# A nanobody against a Rhodanobacteraceae XRE family transcriptional regulator

The starting design was a nanobody that set all three CDRs against a largely helical face of an XRE family transcriptional regulator from Rhodanobacteraceae.

Target sequence: MKKPGRPPAPCDDEAARMQARATAALRESKLKKKALAEHIGRSPGAVGAALSAQPARNSDTLRDIFNYFFPPPEAVLTKHARDLALRAPETAVLLSAVFRDMADLLSGQEVLKPGTRGK

Starting nanobody: EVQLVESGGGLVQAGGSLRLSCAASGFTIIGAAAYWYRQAPGKEREWVAAIFYPGITNYADSVKGRFTISRDNSKNTVYLQMNSLKPEDTAVYYCNVFRNGYGGGASDYWGQGTQVTVSS

Folding the sequences together gives this model.
């Protein structure tokens, strides 16, 4: 009753590229696995398993490791905004008001424009 | 268009200094990792330096203490300051930037290289 499993594609896999890059970043940074685990709120065992899995899997732990070394740009901006709010709350309030005004201007332009989906 | 452009290479006497630049256009280096590699004629490409978003830097043993990787997000540029240059540092130097994309995609960008020649 065993059906043959579809063999995994031998082509490039996003999870495999992420795993290879995260493994290299850990080695090249010389950050200890335990310290990385503390930074991302995982156990050192979970970090080890995510980096050694064969085949590589796009797990939550692998994504957390990857995003620690290579955060998406919007996550970096969000972190800086949060840090600013803690250190200089008056400045953070001013900057958030500027962004709010810009968003209001954009939503006040035209609600349904052909050719600009979702804008 | 997406580009990485290296500059700052050239001919320098041993003991001298050079500063390489790697300017990105068409994408942001915010949150990215940046790397310098080098390749001498007839040799394998070797890693030289890395800088990661948290501010962590590391260097190959052969350049540690002499080379400094840095970046300026406002100029969208990565740098390699090379001091106390030796003839063994002669190579084509390549910039590599690895950026995580929104929604989990990732992009790996390479410059075309800049020649560094250190004469004795």

Numbering runs sequentially along each chain, without an antibody scheme. All structures and outcomes here are model predictions, and experiments might show something different.

The binder's A33, F52, F98 and N100 gathered around target F70, while Y35, N96 and D108 met target R21. At one edge, binder T28 and I30 rested against target P73. Each variant was compared with the incumbent, the best design up to that point.

## Y53->R and N96->D

The short version for Y53->R with N96->D: likely worse binding. In CDR2, Y53 had lain against target P71 and V76; in CDR3, N96 had hydrogen-bonded to target R21. The variant could not be placed reliably. Arginine may be a poor substitute for a ring on that nonpolar patch, but neither replacement was tested alone.

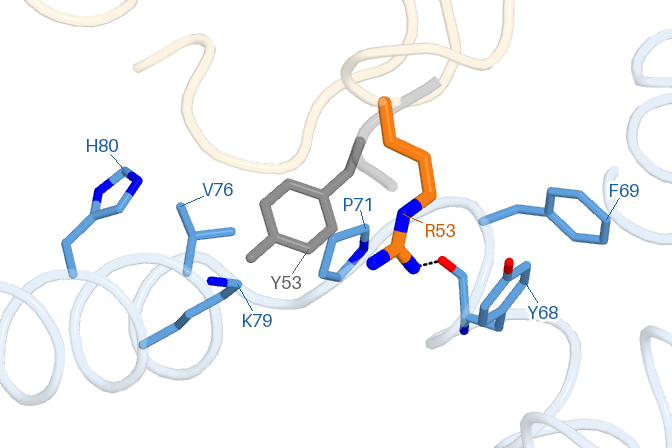
Binder Y53->R near target P71, V76, K79 and H80, with the old side chain gray, the new one orange and target residues blue. Here and below, any dashes link polar atoms that lie close in one sampled model; a bond that most other predictions lack is treated as absent in the text.

## G101->S and G104->L

Within CDR3, G101->S and G104->L left predicted affinity about the same. Serine gave up the glycine's faint contact with target P72, which binder Y102 picked up, and leucine only grazed target E14, as glycine had. Both positions looked peripheral, and the incumbent stayed.

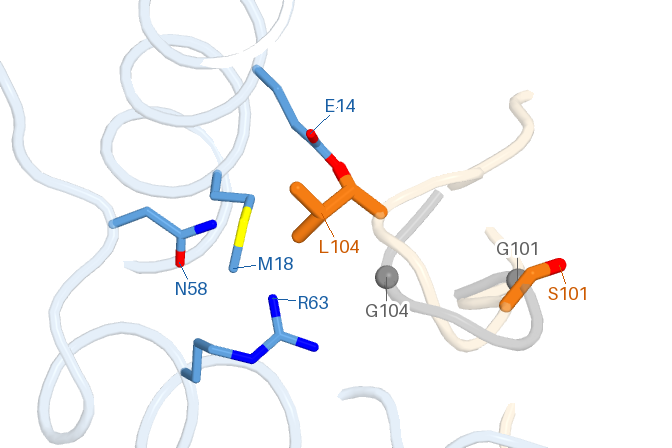
Binder G104->L and G101->S, with target E14, M18 and R63.

## G31->R and I56->F

For binding to the target, G31->R with I56->F was predicted to be strongly detrimental. G31 in CDR1 had skimmed target F69, F70, P71 and V76, and I56 in CDR2 had touched target S29. No dependable pose emerged. A long, charged side chain may fit badly where the glycine sat, though the phenylalanine could also have contributed.

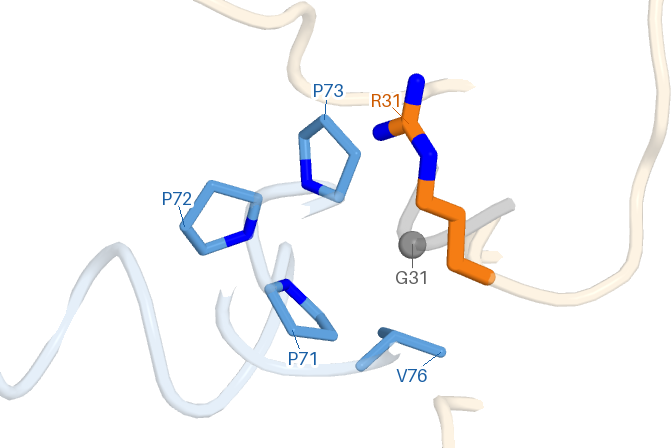
Binder G31->R beside target P71, P72, P73 and V76.

## P54->E and N100->G

P54->E with N100->G came out as likely worse binding. P54 in CDR2 had leaned on target Y68. N100 in CDR3 had contacted target F66, F70 and P72, hydrogen-bonding to N67 and the F70 backbone. The variant's placement was uncertain, but glycine has no side chain for that work, a plausible part of the loss.

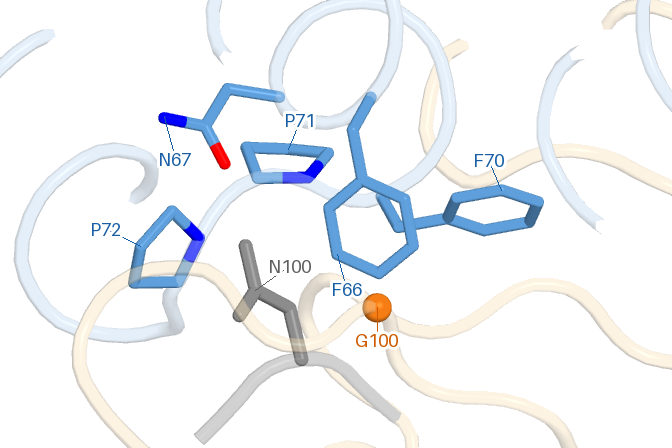
Binder N100->G, laid onto the earlier design's pose, with target F66, N67, F70 and P72.

## Y102->F and A106->G

The CDR3 replacements Y102->F and A106->G did not appreciably alter modelled affinity. Phenylalanine lay against target E74 as tyrosine had, suggesting that the hydroxyl was dispensable, and glycine lost only a marginal contact with target F66. Neither was kept.

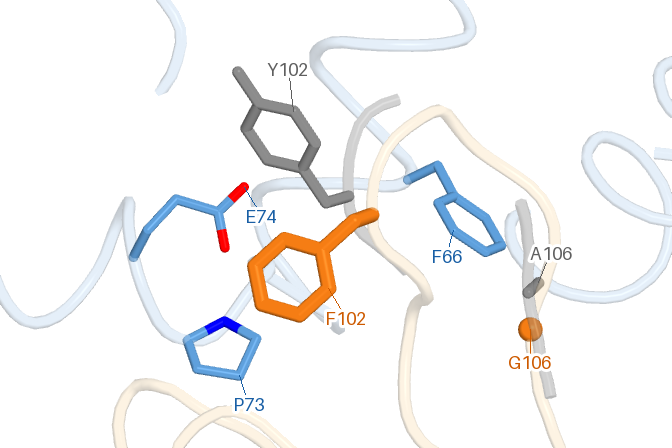
Binder Y102->F and A106->G, with target F66, P73 and E74.

## Y35->R and P54->Q

For predicted binding, Y35->R with P54->Q was beneficial, and this variant became the incumbent. In CDR1, Y35 had rested against target R21; arginine formed a salt bridge with target E28, despite lying near the like charge of R21. In CDR2, glutamine kept the proline's contact with target Y68 and added a hydrogen bond to its backbone.

Binder Y102 also gained target P73, while T28 and I30 came away from it and I30 left target V76. The new polar bonds probably outweighed those losses, though the credit cannot be divided.

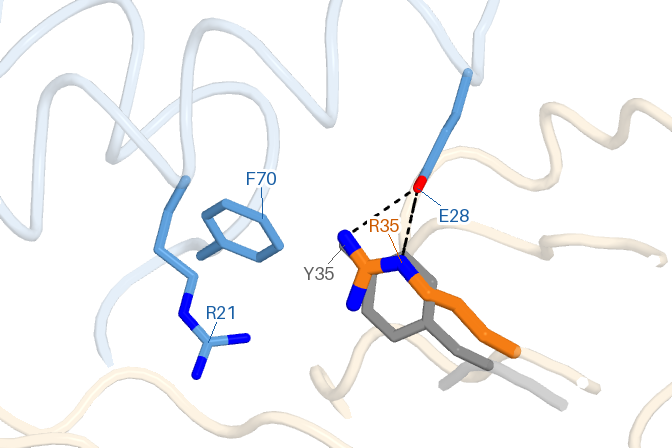
Binder Y35->R among target R21, E28 and F70.

## G31->F

The verdict on G31->F: likely worse binding. This CDR1 glycine had just brushed target P71 and V76. Phenylalanine engaged target P73, V76 and L77, and binder Y53 gained a hydrogen bond to target H80, so the contacts do not explain the result. Perhaps the loop needs glycine's small size or backbone freedom.

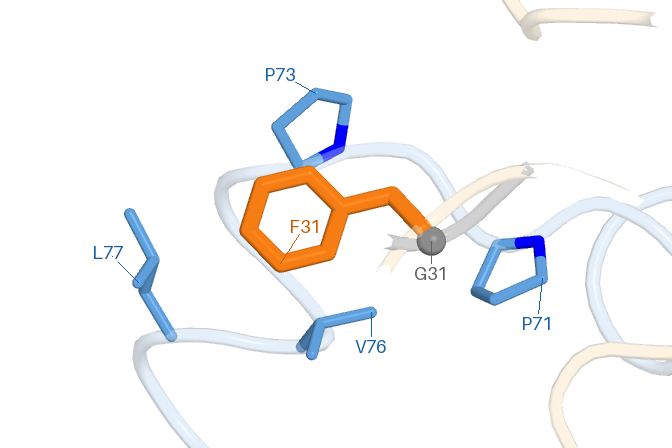
Binder G31->F with target P71, P73, V76 and L77.

## I30->V

Within CDR1, I30->V made no real difference to computed affinity and was not adopted. Isoleucine had been resting against target H80; the shorter valine scarcely reached H80 or V76, and binder N100 lost contact with target F66. Close packing at this edge seemed to matter little.

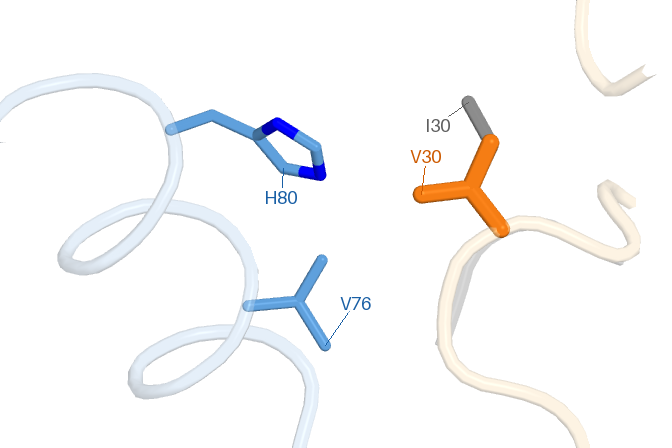
Binder I30->V near target V76 and H80.

## N100->R and G101->E

For binding, N100->R with G101->E was predicted to be beneficial, and both were carried forward. In CDR3, arginine reproduced the asparagine's contacts with target F66, F70, P71 and P72, along with its hydrogen bonds to N67 and the F70 backbone. Glutamate grazed target P73, where glycine had had no stable contact. Arginine's longer chain might cover the nonpolar surface better, but the contacts give no clear reason for the gain, and either replacement could be responsible.

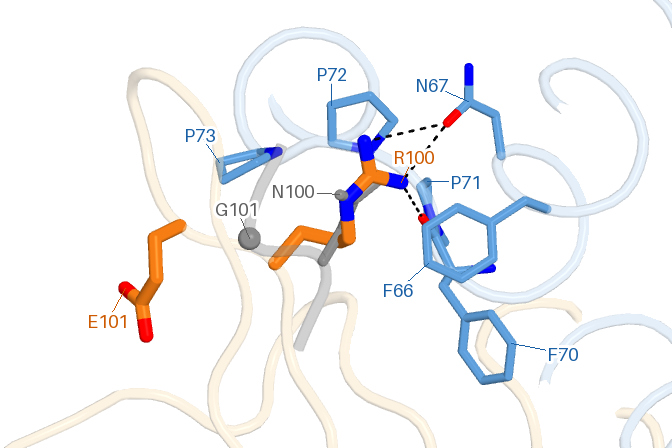
Binder N100->R and G101->E along target F66, N67 and F70 to P73.

## F52->Y and R100->G

F52->Y with R100->G gave what was likely much worse binding. In CDR2, tyrosine kept the phenylalanine's contacts with target A25, E28, S29, F69 and F70 and added a hydrogen bond to E28. In CDR3, glycine lost both of the arginine's hydrogen bonds and retained only glancing contact with target F70 to P73.

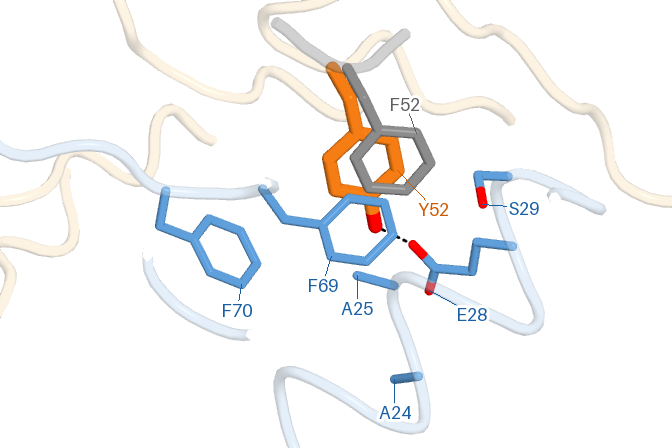
Binder F52->Y among target A25, E28, S29, F69 and F70.

## R100->G

On its own, R100->G decreased predicted affinity. The same CDR3 hydrogen bonds and close packing disappeared, and binder N58 lost contact with target S29. The drop was smaller than with F52->Y included, suggesting that the tyrosine carried its own cost, perhaps by burying a hydroxyl in a snug, mostly nonpolar site.

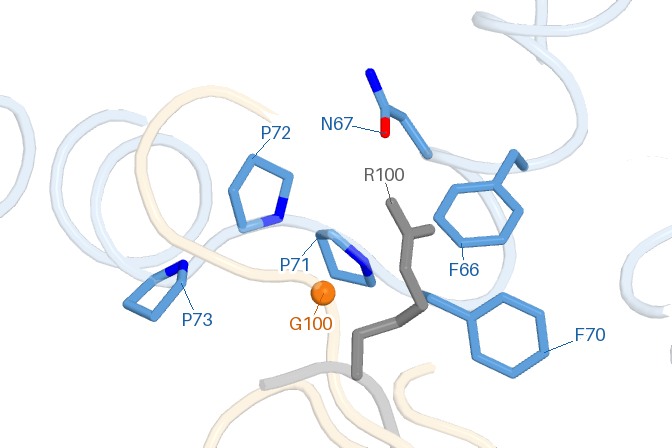
Binder R100->G with target F66, N67 and F70 to P73.

## R35->N and Y53->I

For modelled binding, R35->N with Y53->I was highly detrimental. Asparagine in CDR1 lost the salt bridge to target E28 and only skimmed target R21. Isoleucine in CDR2 kept target P71 and V76 but no longer reached K79. Both shorter side chains gave something up, so either could account for the fall.

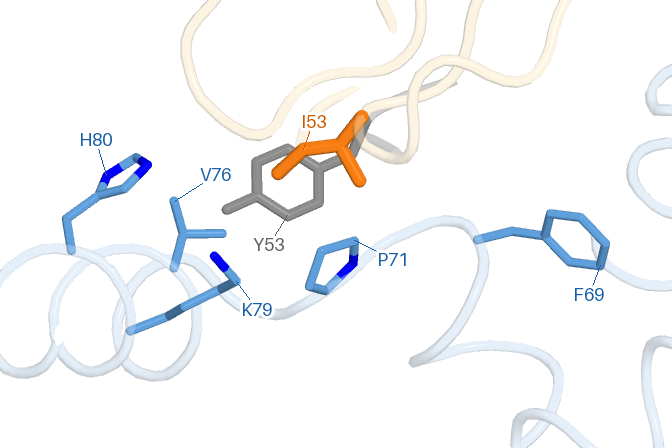
Binder Y53->I near target P71, V76, K79 and H80.

## A50->K and F52->Y

The short version for A50->K with F52->Y, both in CDR2: likely far worse binding. A50 had lightly touched target E28, next to where F52 nestled against target A25, F69 and F70. The variant found no trustworthy pose. Lysine might have paired with E28, but the two larger side chains may instead have crowded the site.

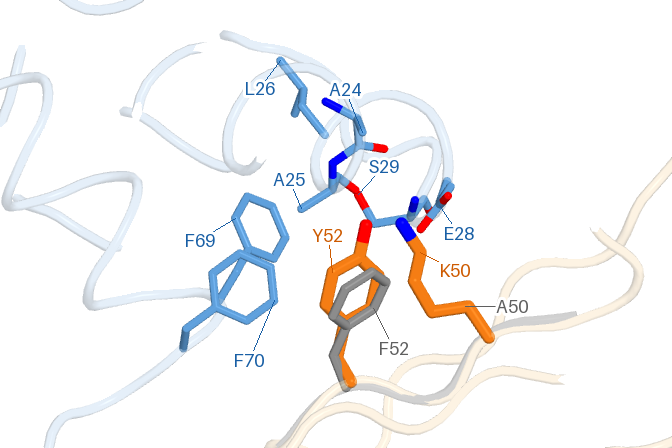
Binder F52->Y and A50->K, laid onto the earlier design's pose, with target A25, E28, F69 and F70.

## F98->S

Within CDR3, F98->S lowered expected affinity. The ring had spanned target R21, F66 and F70; serine hydrogen-bonded to R21 and still touched F70, but lost F66. Binder F52 also lost target F70, and binder Y102 lost target E74. A small polar group apparently could not replace the aromatic packing.

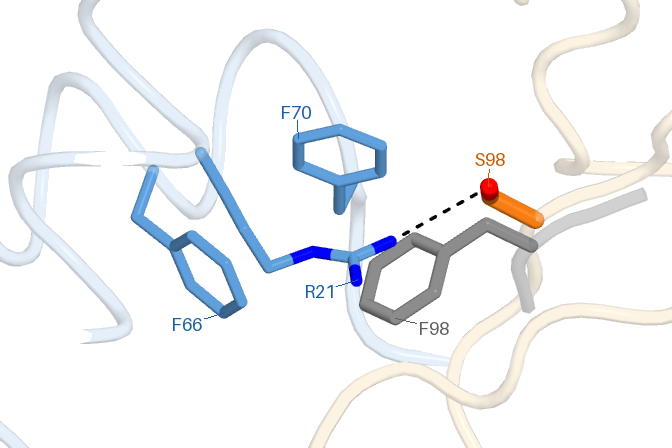
Binder F98->S with target R21, F66 and F70.

## I56->Y

For binding to the target, I56->Y was predicted to be beneficial, giving a new incumbent. This CDR2 isoleucine had contacted target S29 and L31. Tyrosine kept both, reached target Y68, and hydrogen-bonded to H39 and Y68. Nearby, binder N58 gained hydrogen bonds to the backbone of target R27 and E28. A ring with a polar tip seemed well matched to this mixed surface.

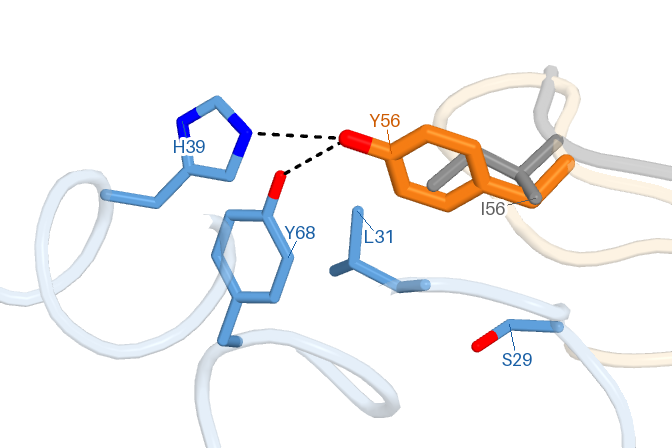
Binder I56->Y among target S29, L31, H39 and Y68.

## F98->H and R100->L

F98->H with R100->L likely meant much worse binding. Both CDR3 residues had covered target F66 and F70, and the variant had no convincing placement. Histidine is more polar than phenylalanine, and leucine's side chain cannot hydrogen-bond to target N67, so both may have weakened this patch.

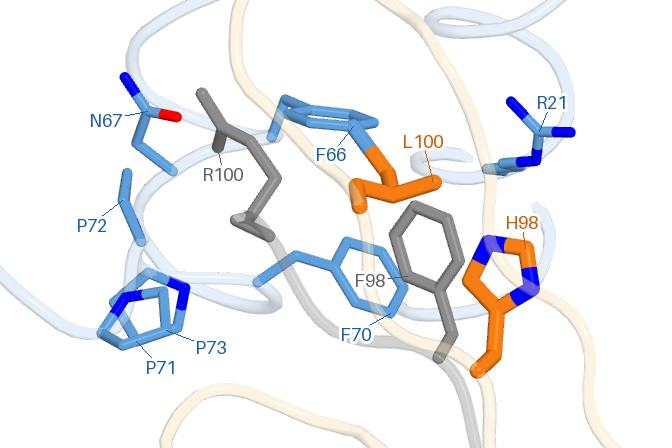
Binder R100->L and F98->H with target R21, F66, N67 and F70.

## Y53->F and R100->L

Together, Y53->F and R100->L sharply decreased predicted affinity. In the incumbent, CDR2's Y53 hydrogen-bonded to target H80, and CDR3's R100 to target N67 and the F70 backbone. The pose was again unresolved, but neither new side chain can make such bonds. Leucine's presence in both this and the preceding variant made it a suspect, without isolating it.

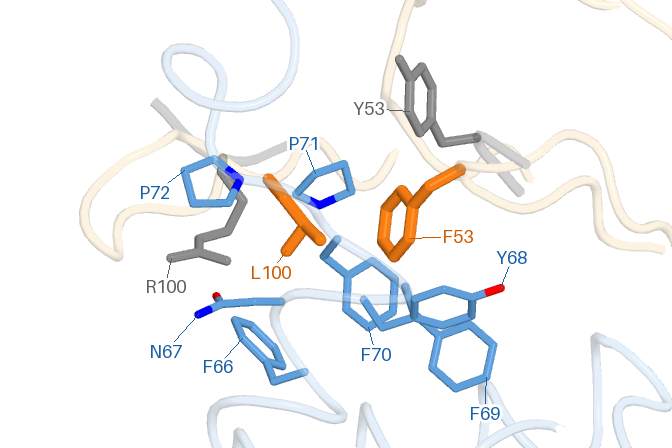
Binder R100->L and Y53->F, laid onto the earlier design's pose, with target F66, N67, F70 and P71.

## I30->Y and A33->H

For computed binding, the CDR1 pair I30->Y and A33->H was severely detrimental. Tyrosine pressed against target V76 and H80, which isoleucine had only brushed. Histidine kept the alanine's contact with target F70 and added a hydrogen bond to target E28. However, binder Y53 lost its bond to target H80, and binder N58 lost target S29 and its backbone-to-backbone bond with E28. The extra bulk probably nudged CDR2 out of position.

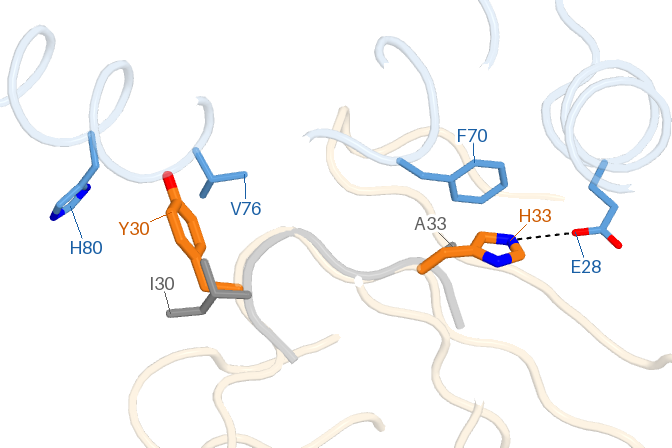
Binder I30->Y and A33->H with target E28, F70, V76 and H80.

## The final design and what the target favors

The best design overall carried Y35->R, P54->Q, I56->Y, N100->R and G101->E. It was predicted to bind far better than the start, with a confidently modelled interface.

Final nanobody: EVQLVESGGGLVQAGGSLRLSCAASGFTIIGAAARWYRQAPGKEREWVAAIFYQGYTNYADSVKGRFTISRDNSKNTVYLQMNSLKPEDTAVYYCNVFRREYGGGASDYWGQGTQVTVSS

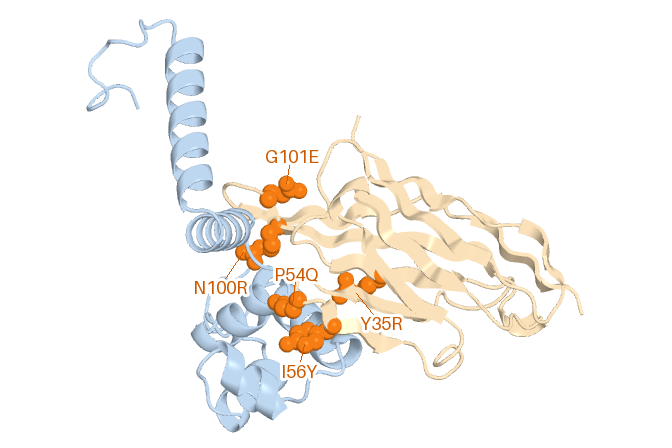
The final complex, with the target pale blue, the binder pale orange and side chains that differ from the start as orange spheres.

The predictions favor a nonpolar core around target F70, made by phenylalanines at binder 52 and 98 with alanine at 33. Beside it, position 100 needs a side chain that both packs and donates hydrogen bonds, as arginine did. Around that core, the favored binder residues were R35 for target E28, Q54 for the Y68 backbone, Y56 for H39 and Y68, and Y53 for the surface from P71 to H80. Binder N58 and D108, never varied, held the target's R27 and E28 backbone and its R21 side chain, respectively.

The models argue against shrinking binder 98 or 100 and against bulk at 31. Less certainly, because these came in pairs, they disfavor a hydroxyl at 52, leucine at 100, larger residues at 33 or 50, and losing the tyrosine at 53. Conservative changes at 30, 102 and 106 mattered little, and added contacts alone did not guarantee better predicted binding.